# Fitting a nanobody to a UBC core domain

A phenylalanine sits in a loop of the target, a UBC core domain-containing protein from Oscillatoriales. Around its ring, helices, strands and other loops form the site that this nanobody was designed to grip. The structures here were computed, and so was every effect on binding; none came from an experiment.

Target sequence: MTNIATNRGLLFMGADLSRPRMAVESEKIKRYFSQFVFKGSKGIVTSVQGYLTTADGNSYYVKIEVPEDYPYTMPNIKLPETTIESACPHRYKDGDLCVMKPEQWSSSYSLAFMVAKAAIWVNKYDVWKRTGRWPGKQQEH

Starting nanobody: QLQLVESGGGLVQAGGSMRLSCAASRNDIIVGMGWHRQAPGKQRELVAKIGLWNARYADSVKGRFTISRDNTKNTVYLQMNSLKVEDTAVYYCAALPVTSREYYWGQGTQVTVSS

A model of the two together, with the target as the first chain:
Amino acid sequence: MTNIATNRGLLFMGADLSRPRMAVESEKIKRYFSQFVFKGSKGIVTSVQGYLTTADGNSYYVKIEVPEDYPYTMPNIKLPETTIESACPHRYKDGDLCVMKPEQWSSSYSLAFMVAKAAIWVNKYDVWKRTGRWPGKQQEH
Amino acid sequence: QLQLVESGGGLVQAGGSMRLSCAASRNDIIVGMGWHRQAPGKQRELVAKIGLWNARYADSVKGRFTISRDNTKNTVYLQMNSLKVEDTAVYYCAALPVTSREYYWGQGTQVTVSS
């Protein structure tokens, strides 16, 4: 299991409901993915985006699209600067990354969780490009 | 700033074994860790690196060295077996955080293999 998957502070929103959700989200992004910026206007966040570096030393621009009804709908993940090969597994036709099934989403997950999932995805993508094999165990993949 | 603390170097006879360790000083998300070495008069070269799933090795150490990592402690290890005099070098730990475009480096630890 990767250290990304074992960091519960990254993955979950926690129990403190007295604070605005986006303030907590911002703190998590600042702590773990400080290169990421929130986009939107007048208190409405529409995306969070930035570069992620892989173990092979490549950098990918990642955009987490925050749905209008967030946190009830899972955010989408796009790579706006990357043309993904048609043979690449684990992506939708519209260019969204497939990092988990939407029915597995829970409002207890965070935007930082989605960034962490994107980090795993681009690391697997690098291995796939180098070897032709998608790495990881035969769980959901 | 991320700091890397190396340990385990020293003097060993040819044919012997040695284990190097390197721990990151912060709980950053580190996507890659590895070991490089530099012998006197030579350029620094990759020895082994480990990403989230896969390890890669220089041809000169394949079958003799094993890299591993403990993701809960941000620690990487290099098990060096069947050591040769040619393995004598300063060994540097390297770590690549998900937030950085550049590797962070340790200060190095000397490994000396005597015949």
């Amino acid at each position: 299991m990767t250290n990304i998957a074992t960091n519960r502070g990254l993955l979950f929103m926690g129990a403190d409901l007295s604070r605005p959700r986006m303030a907590v989200e911002s703190e998590k992004i600042k702590r773990y993915f400080s290169q990421f910026v929130f986009k939107g206007s007048k208190g409405i966040v529409t995306s969070v985006q930035g570069y992620l570096t892989t173990a092979d030393g490549n950098s990918y621009y990642v955009k987490i699209e925050v749905p209008e009804d967030y946190p009830y709908t899972m955010p989408n993940i796009k790579l706006p600067e990357t043309t993904i090969e048609s043979a690449c597994p684990h992506r939708y036709k519209d260019g969204d990354l497939c990092v988990m099934k939407p029915e597995q989403w829970s409002s207890s997950y965070s935007l930082a969780f989605m960034v962490a999932k994107a980090a795993i995805w681009v690391n697997k993508y690098d291995v796939w490009k180098r070897t032709g094999r998608w790495p990881g165990k035969q769980q959901e993949h | 700033q991320l700091q890397l603390v190396e340990s385990g170097g020293g003097l060993v006879q040819a044919g012997g074994s040695m284990r190097l360790s390197c721990a990151a000083s912060r709980n950053d998300i580190i996507v890659g860790m590895g070991w490089h070495r530099q012998a006197p008069g030579k350029q620094r070269e990759l020895v082994a690196k480990i990403g989230l799933w896969n390890a890669r090795y220089a041809d000169s150490v394949k079958g003799r060295f094993t890299i591993s990592r403990d993701n809960t402690k941000n620690t990487v290890y290099l098990q060096m077996n069947s050591l040769k005099v040619e393995d004598t070098a300063v060994y540097y730990c390297a770590a690549l955080p998900v937030t950085s475009r550049e590797y962070y480096w340790g200060q190095g630890t000397q490994v000396t293999v005597s015949s």

Numbering runs sequentially along each chain, without an antibody scheme. Every swap was made in the nanobody, on the running best, which at first was the starting design.

## 1. I29Y+S100H

Ile29, in the binding loop CDR1, nestled against the target's Ile4, Leu10, Tyr32 and Phe33, while the backbone of Ser100 in CDR3 hydrogen-bonded to target Thr53. Relative to the running best, I29Y+S100H was predicted to bind far worse. The mutant could not be placed reliably on the target. Either larger side chain may have crowded the interface.

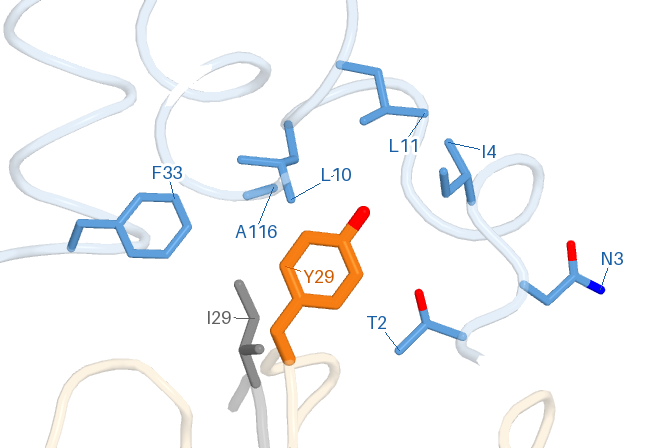
I29Y, with the old side chain gray, the new one orange and target residues, including Ile4, Leu10 and Phe33, blue. Here and below, any dashes link polar atoms that lie close in one sampled model; the text counts only contacts that most of the models share.

## 2. R56K+P97V

Arg56 in CDR2 formed a salt bridge with target Asp56, close to the like charge of target Arg130. Pro97 in CDR3 grazed target Thr53. With R56K+P97V, predicted binding went down sharply, and no trustworthy complex emerged. The shorter lysine may have reached the aspartate poorly, though valine could also have disturbed CDR3.

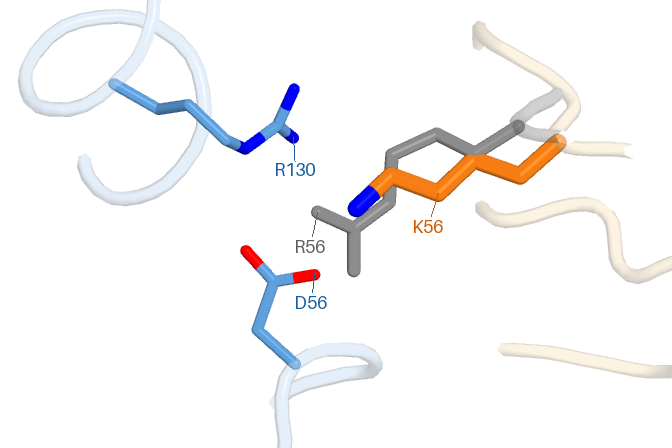
R56K beside target Asp56 and Arg130.

## 3. V98S

Val98 in CDR3 lay against target Phe33 and Leu52 and shared a backbone hydrogen bond with target Thr53. Compared with the running best, V98S was predicted to reduce affinity greatly. Its contacts were uncertain, but a small, polar serine would be a poor cover for two hydrophobic side chains.

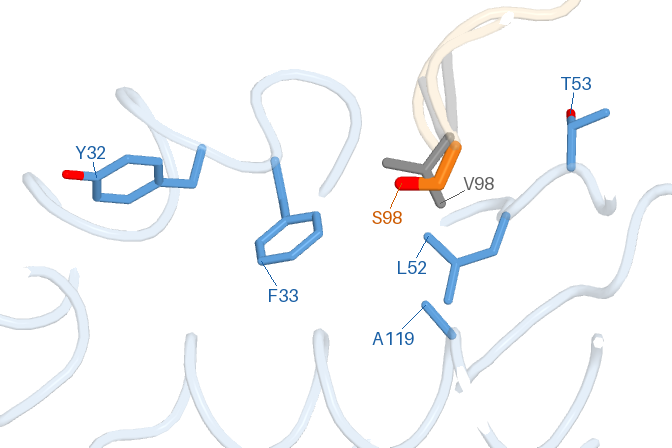
V98S with target Phe33, Leu52 and Thr53.

## 4. R101S

Arg101 in CDR3 only brushed the target's strand residues Tyr51, Thr53 and Ser59. Applied to the running best, R101S disfavored modelled binding. No dependable arrangement was found, and the arginine's faint contacts do not explain the loss.

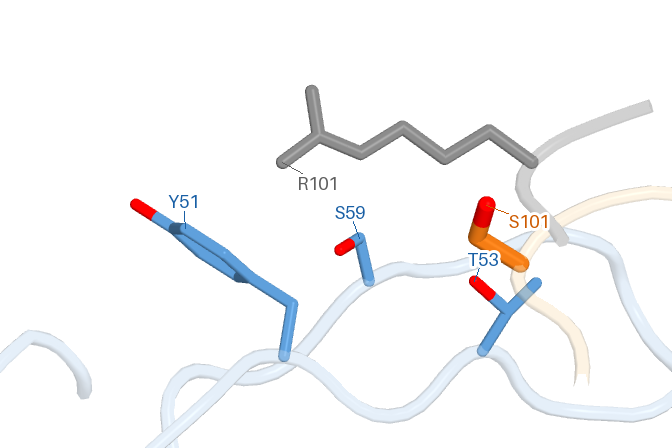
R101S near target Tyr51, Thr53 and Ser59.

## 5. I30H

Ile30 in CDR1 made glancing contact with target Asn3. With histidine in its place, binding was expected to be compromised. The mutant's position on the target was unclear, and so was the cause.

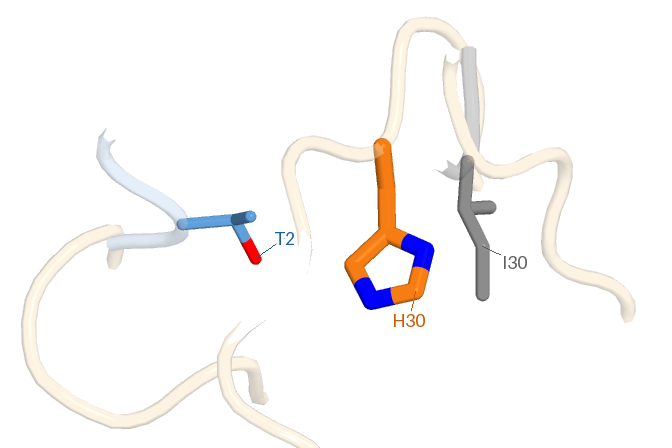
I30H beside target Thr2.

## 6. L52G

Leu52 in CDR2 rested on target Thr2 and Asn123. L52G was predicted to bind far worse than the running best and gave no convincing complex. Glycine removes the side chain and frees the backbone, so it may have cost both packing and loop shape.

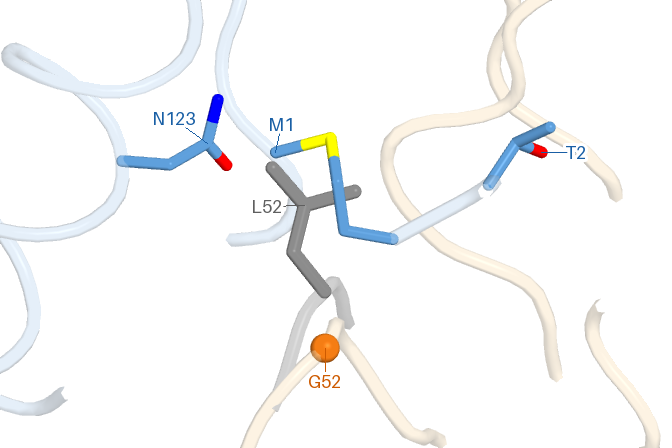
L52G with target Met1, Thr2 and Asn123.

## 7. D28S

Asp28 in CDR1 sat just within reach of target Asn3 and Arg31. With D28S, computed binding went down. The new contacts could not be established, but a neutral serine would give up any charge attraction to that arginine.

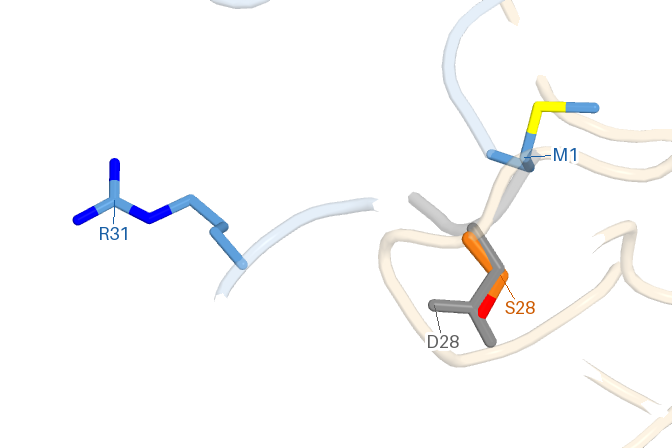
D28S near target Met1 and Arg31.

## 8. W53F

Trp53 in CDR2 leaned on Ile120, Asn123 and Lys124 in a target helix, and on target Pro135. W53F was predicted to enhance affinity greatly and became the running best.

Phe53 kept all those partners except Ile120. Since a smaller ring did better while touching less, tryptophan was perhaps too bulky to settle comfortably between the helix and the proline.

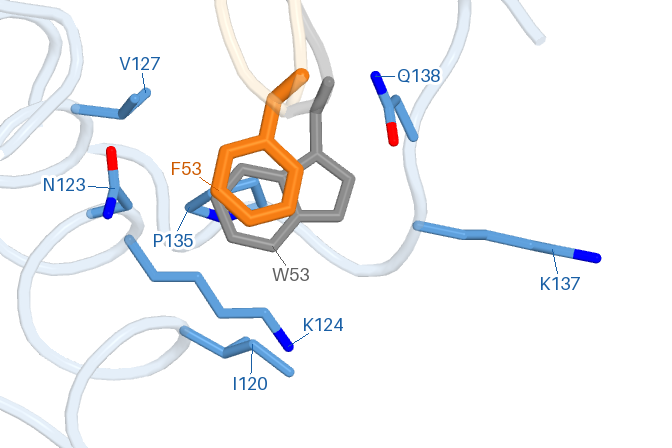
W53F among target Ile120, Asn123, Lys124 and Pro135.

## 9. G32A+P97L

Gly32 in CDR1 scarcely met target Ala55, and Pro97 in CDR3 skimmed target Thr53. Applied to the running best, G32A+P97L favored predicted binding, and both swaps were carried forward.

Ala32 now pressed against target Ala55, while Leu97 remained peripheral. Elsewhere, the nanobody's Lys49 gained a hydrogen bond to the backbone of target Ala55, and its Arg101 settled against target Ser59. Alanine's methyl group may have filled a gap, or removing proline may have relaxed CDR3; neither swap was tested alone.

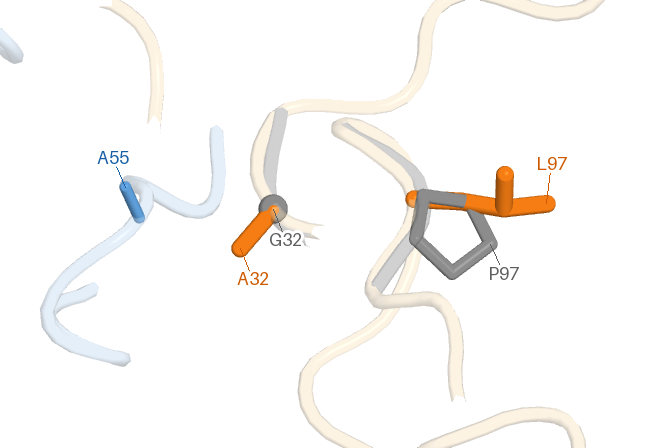
G32A+P97L with target Ala55.

## 10. L96K+R101P

In CDR3, Leu96 lay on target Thr53 and Arg101 on target Ser59. With L96K+R101P, binding was expected to suffer.

Lys96 still rested on Thr53, but Pro101 left Ser59 and only grazed Thr53. The nanobody's Ser100 also lost its backbone hydrogen bond to that threonine. Proline may have bent the loop away, although the lysine's charge could share the blame.

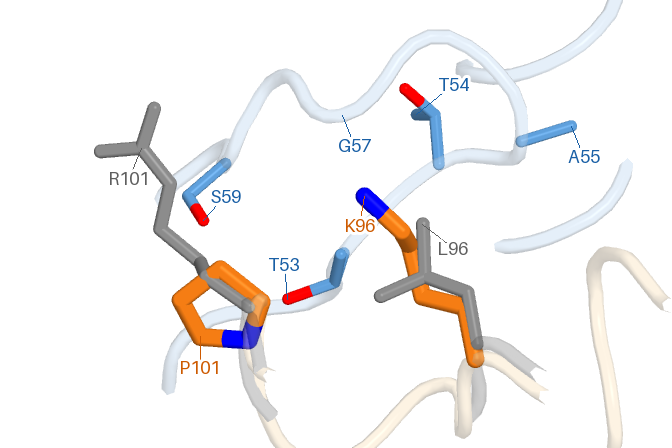
L96K+R101P alongside target Thr53, Ala55 and Ser59.

## 11. V31W+T99R

Val31 in CDR1 fitted against target Thr54 and Ala55, and Thr99 in CDR3 against target Gln35. Relative to the running best, V31W+T99R was predicted to bind far worse, with no reliable placement. Both replacements are much larger, so crowding at either spot is plausible.

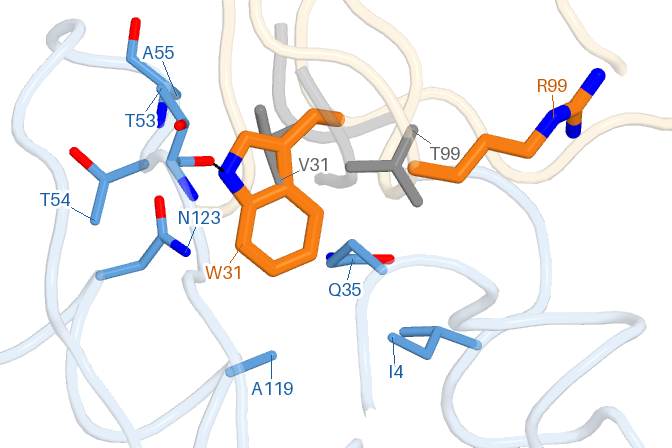
V31W+T99R with target Gln35, Thr54 and Ala55.

## 12. I29L+S100G

The nanobody's Ile29 now touched target Ile4, Tyr32 and Phe33, and its Ser100 backbone still bonded to target Thr53. With I29L+S100G, modelled binding fell.

Both new residues kept those contacts, although the nanobody's Arg101 slipped off target Ser59. Leucine's different branching or a looser CDR3 with glycine might be responsible.

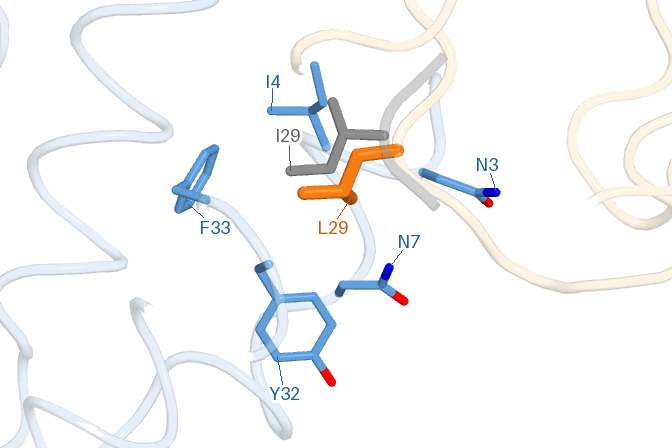
I29L beside target Ile4, Tyr32 and Phe33.

## 13. V31P+L96P

Val31 in CDR1 and Leu96 in CDR3 together covered the target stretch from Thr53 to Ala55. V31P+L96P was predicted to reduce affinity severely, and its bound geometry remained uncertain. Proline restricts the backbone and lacks an amide hydrogen, so either swap could have distorted its loop.

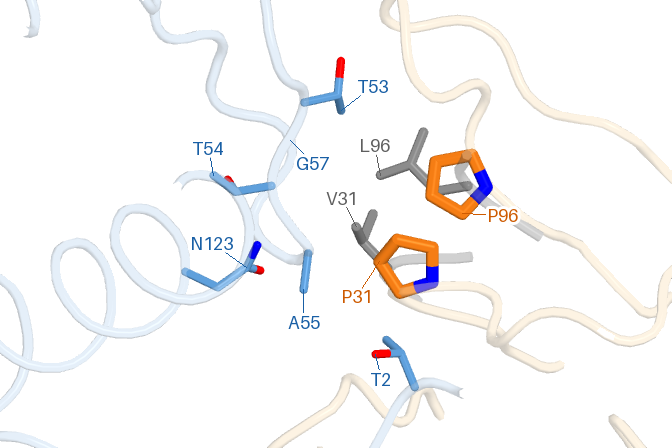
V31P+L96P laid onto the earlier design's pose, near target Thr53, Thr54 and Ala55.

## 14. V31T

The nanobody's Val31 offered a small, nonpolar surface to target Thr54 and Ala55. Applied to the running best, V31T disfavored computed binding.

Thr31 kept that packing and added hydrogen bonds to target Asn123 and the Ala55 backbone, while the nanobody's Arg101 gained one to target Ser59. Contacts alone do not explain the decline. Perhaps the new bonds failed to repay the cost of stripping water from threonine's hydroxyl.

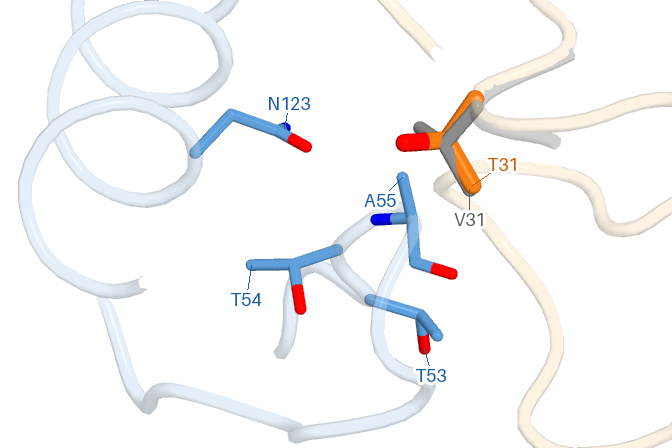
V31T with target Thr54, Ala55 and Asn123.

## 15. I29F

Ile29 in CDR1 sat against the hydrophobic side chains of target Ile4, Tyr32 and Phe33. With I29F, binding was expected to improve greatly, and the mutant became the running best.

On the target, Phe29 kept Ile4 and Phe33, left Tyr32, and reached Ala5 and the helix residues Ala116, Ala119 and Ile120. The nanobody's Asn27 gained packing and a hydrogen bond with target Thr2, and its Asp28 paired backbones with target Ile4, though its Arg101 lost its packing on target Ser59.

The ring probably filled a hydrophobic pocket that isoleucine only partly occupied. The similar tyrosine in mutant 1 may have been hindered by its hydroxyl, but it came with S100H and in an earlier design, so the comparison is loose.

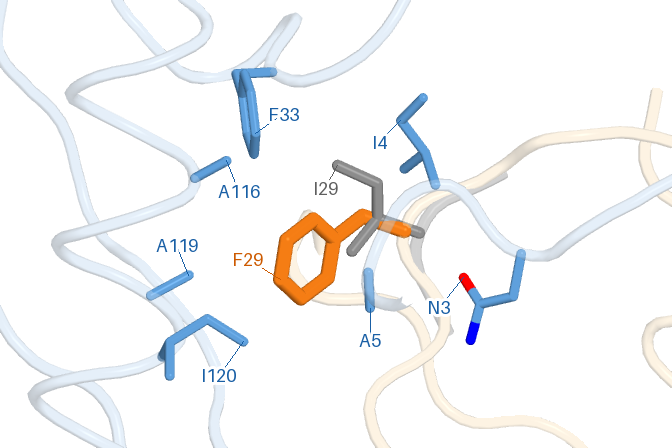
I29F among target Ile4, Phe33, Ala116, Ala119 and Ile120.

## What this target wants

The best design overall carried I29F+G32A+W53F+P97L. It had a confidently modelled interface and was predicted to bind far better than the start.

Final nanobody: QLQLVESGGGLVQAGGSMRLSCAASRNDFIVAMGWHRQAPGKQRELVAKIGLFNARYADSVKGRFTISRDNTKNTVYLQMNSLKVEDTAVYYCAALLVTSREYYWGQGTQVTVSS

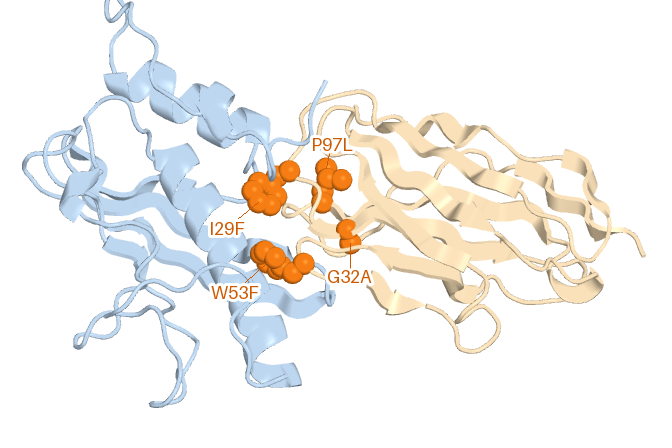
The final complex, with the target pale blue, the nanobody pale orange and side chains that differ from the start as orange spheres.

The predictions favor hydrophobic side chains sized to their sites. Phenylalanine suits binder position 29, between target Ile4, Phe33 and the helix around Ala119, and also position 53, against target Asn123, Lys124 and Pro135. In the binder, valine is preferred to small polar residues at 31 and 98, and leucine to glycine at 52. Its Ala32 and Leu97 are supported as a pair, and its Asp28, Ile30 and Arg101 are worth keeping, as is the backbone pairing of its Val98 with target Thr53.

The predictions argue against stripping away packing side chains or making them polar, even for extra hydrogen bonds. More tentatively, because those swaps came in pairs, they discourage bulky residues at binder positions 31 and 99 and prolines at 31, 96 and 101.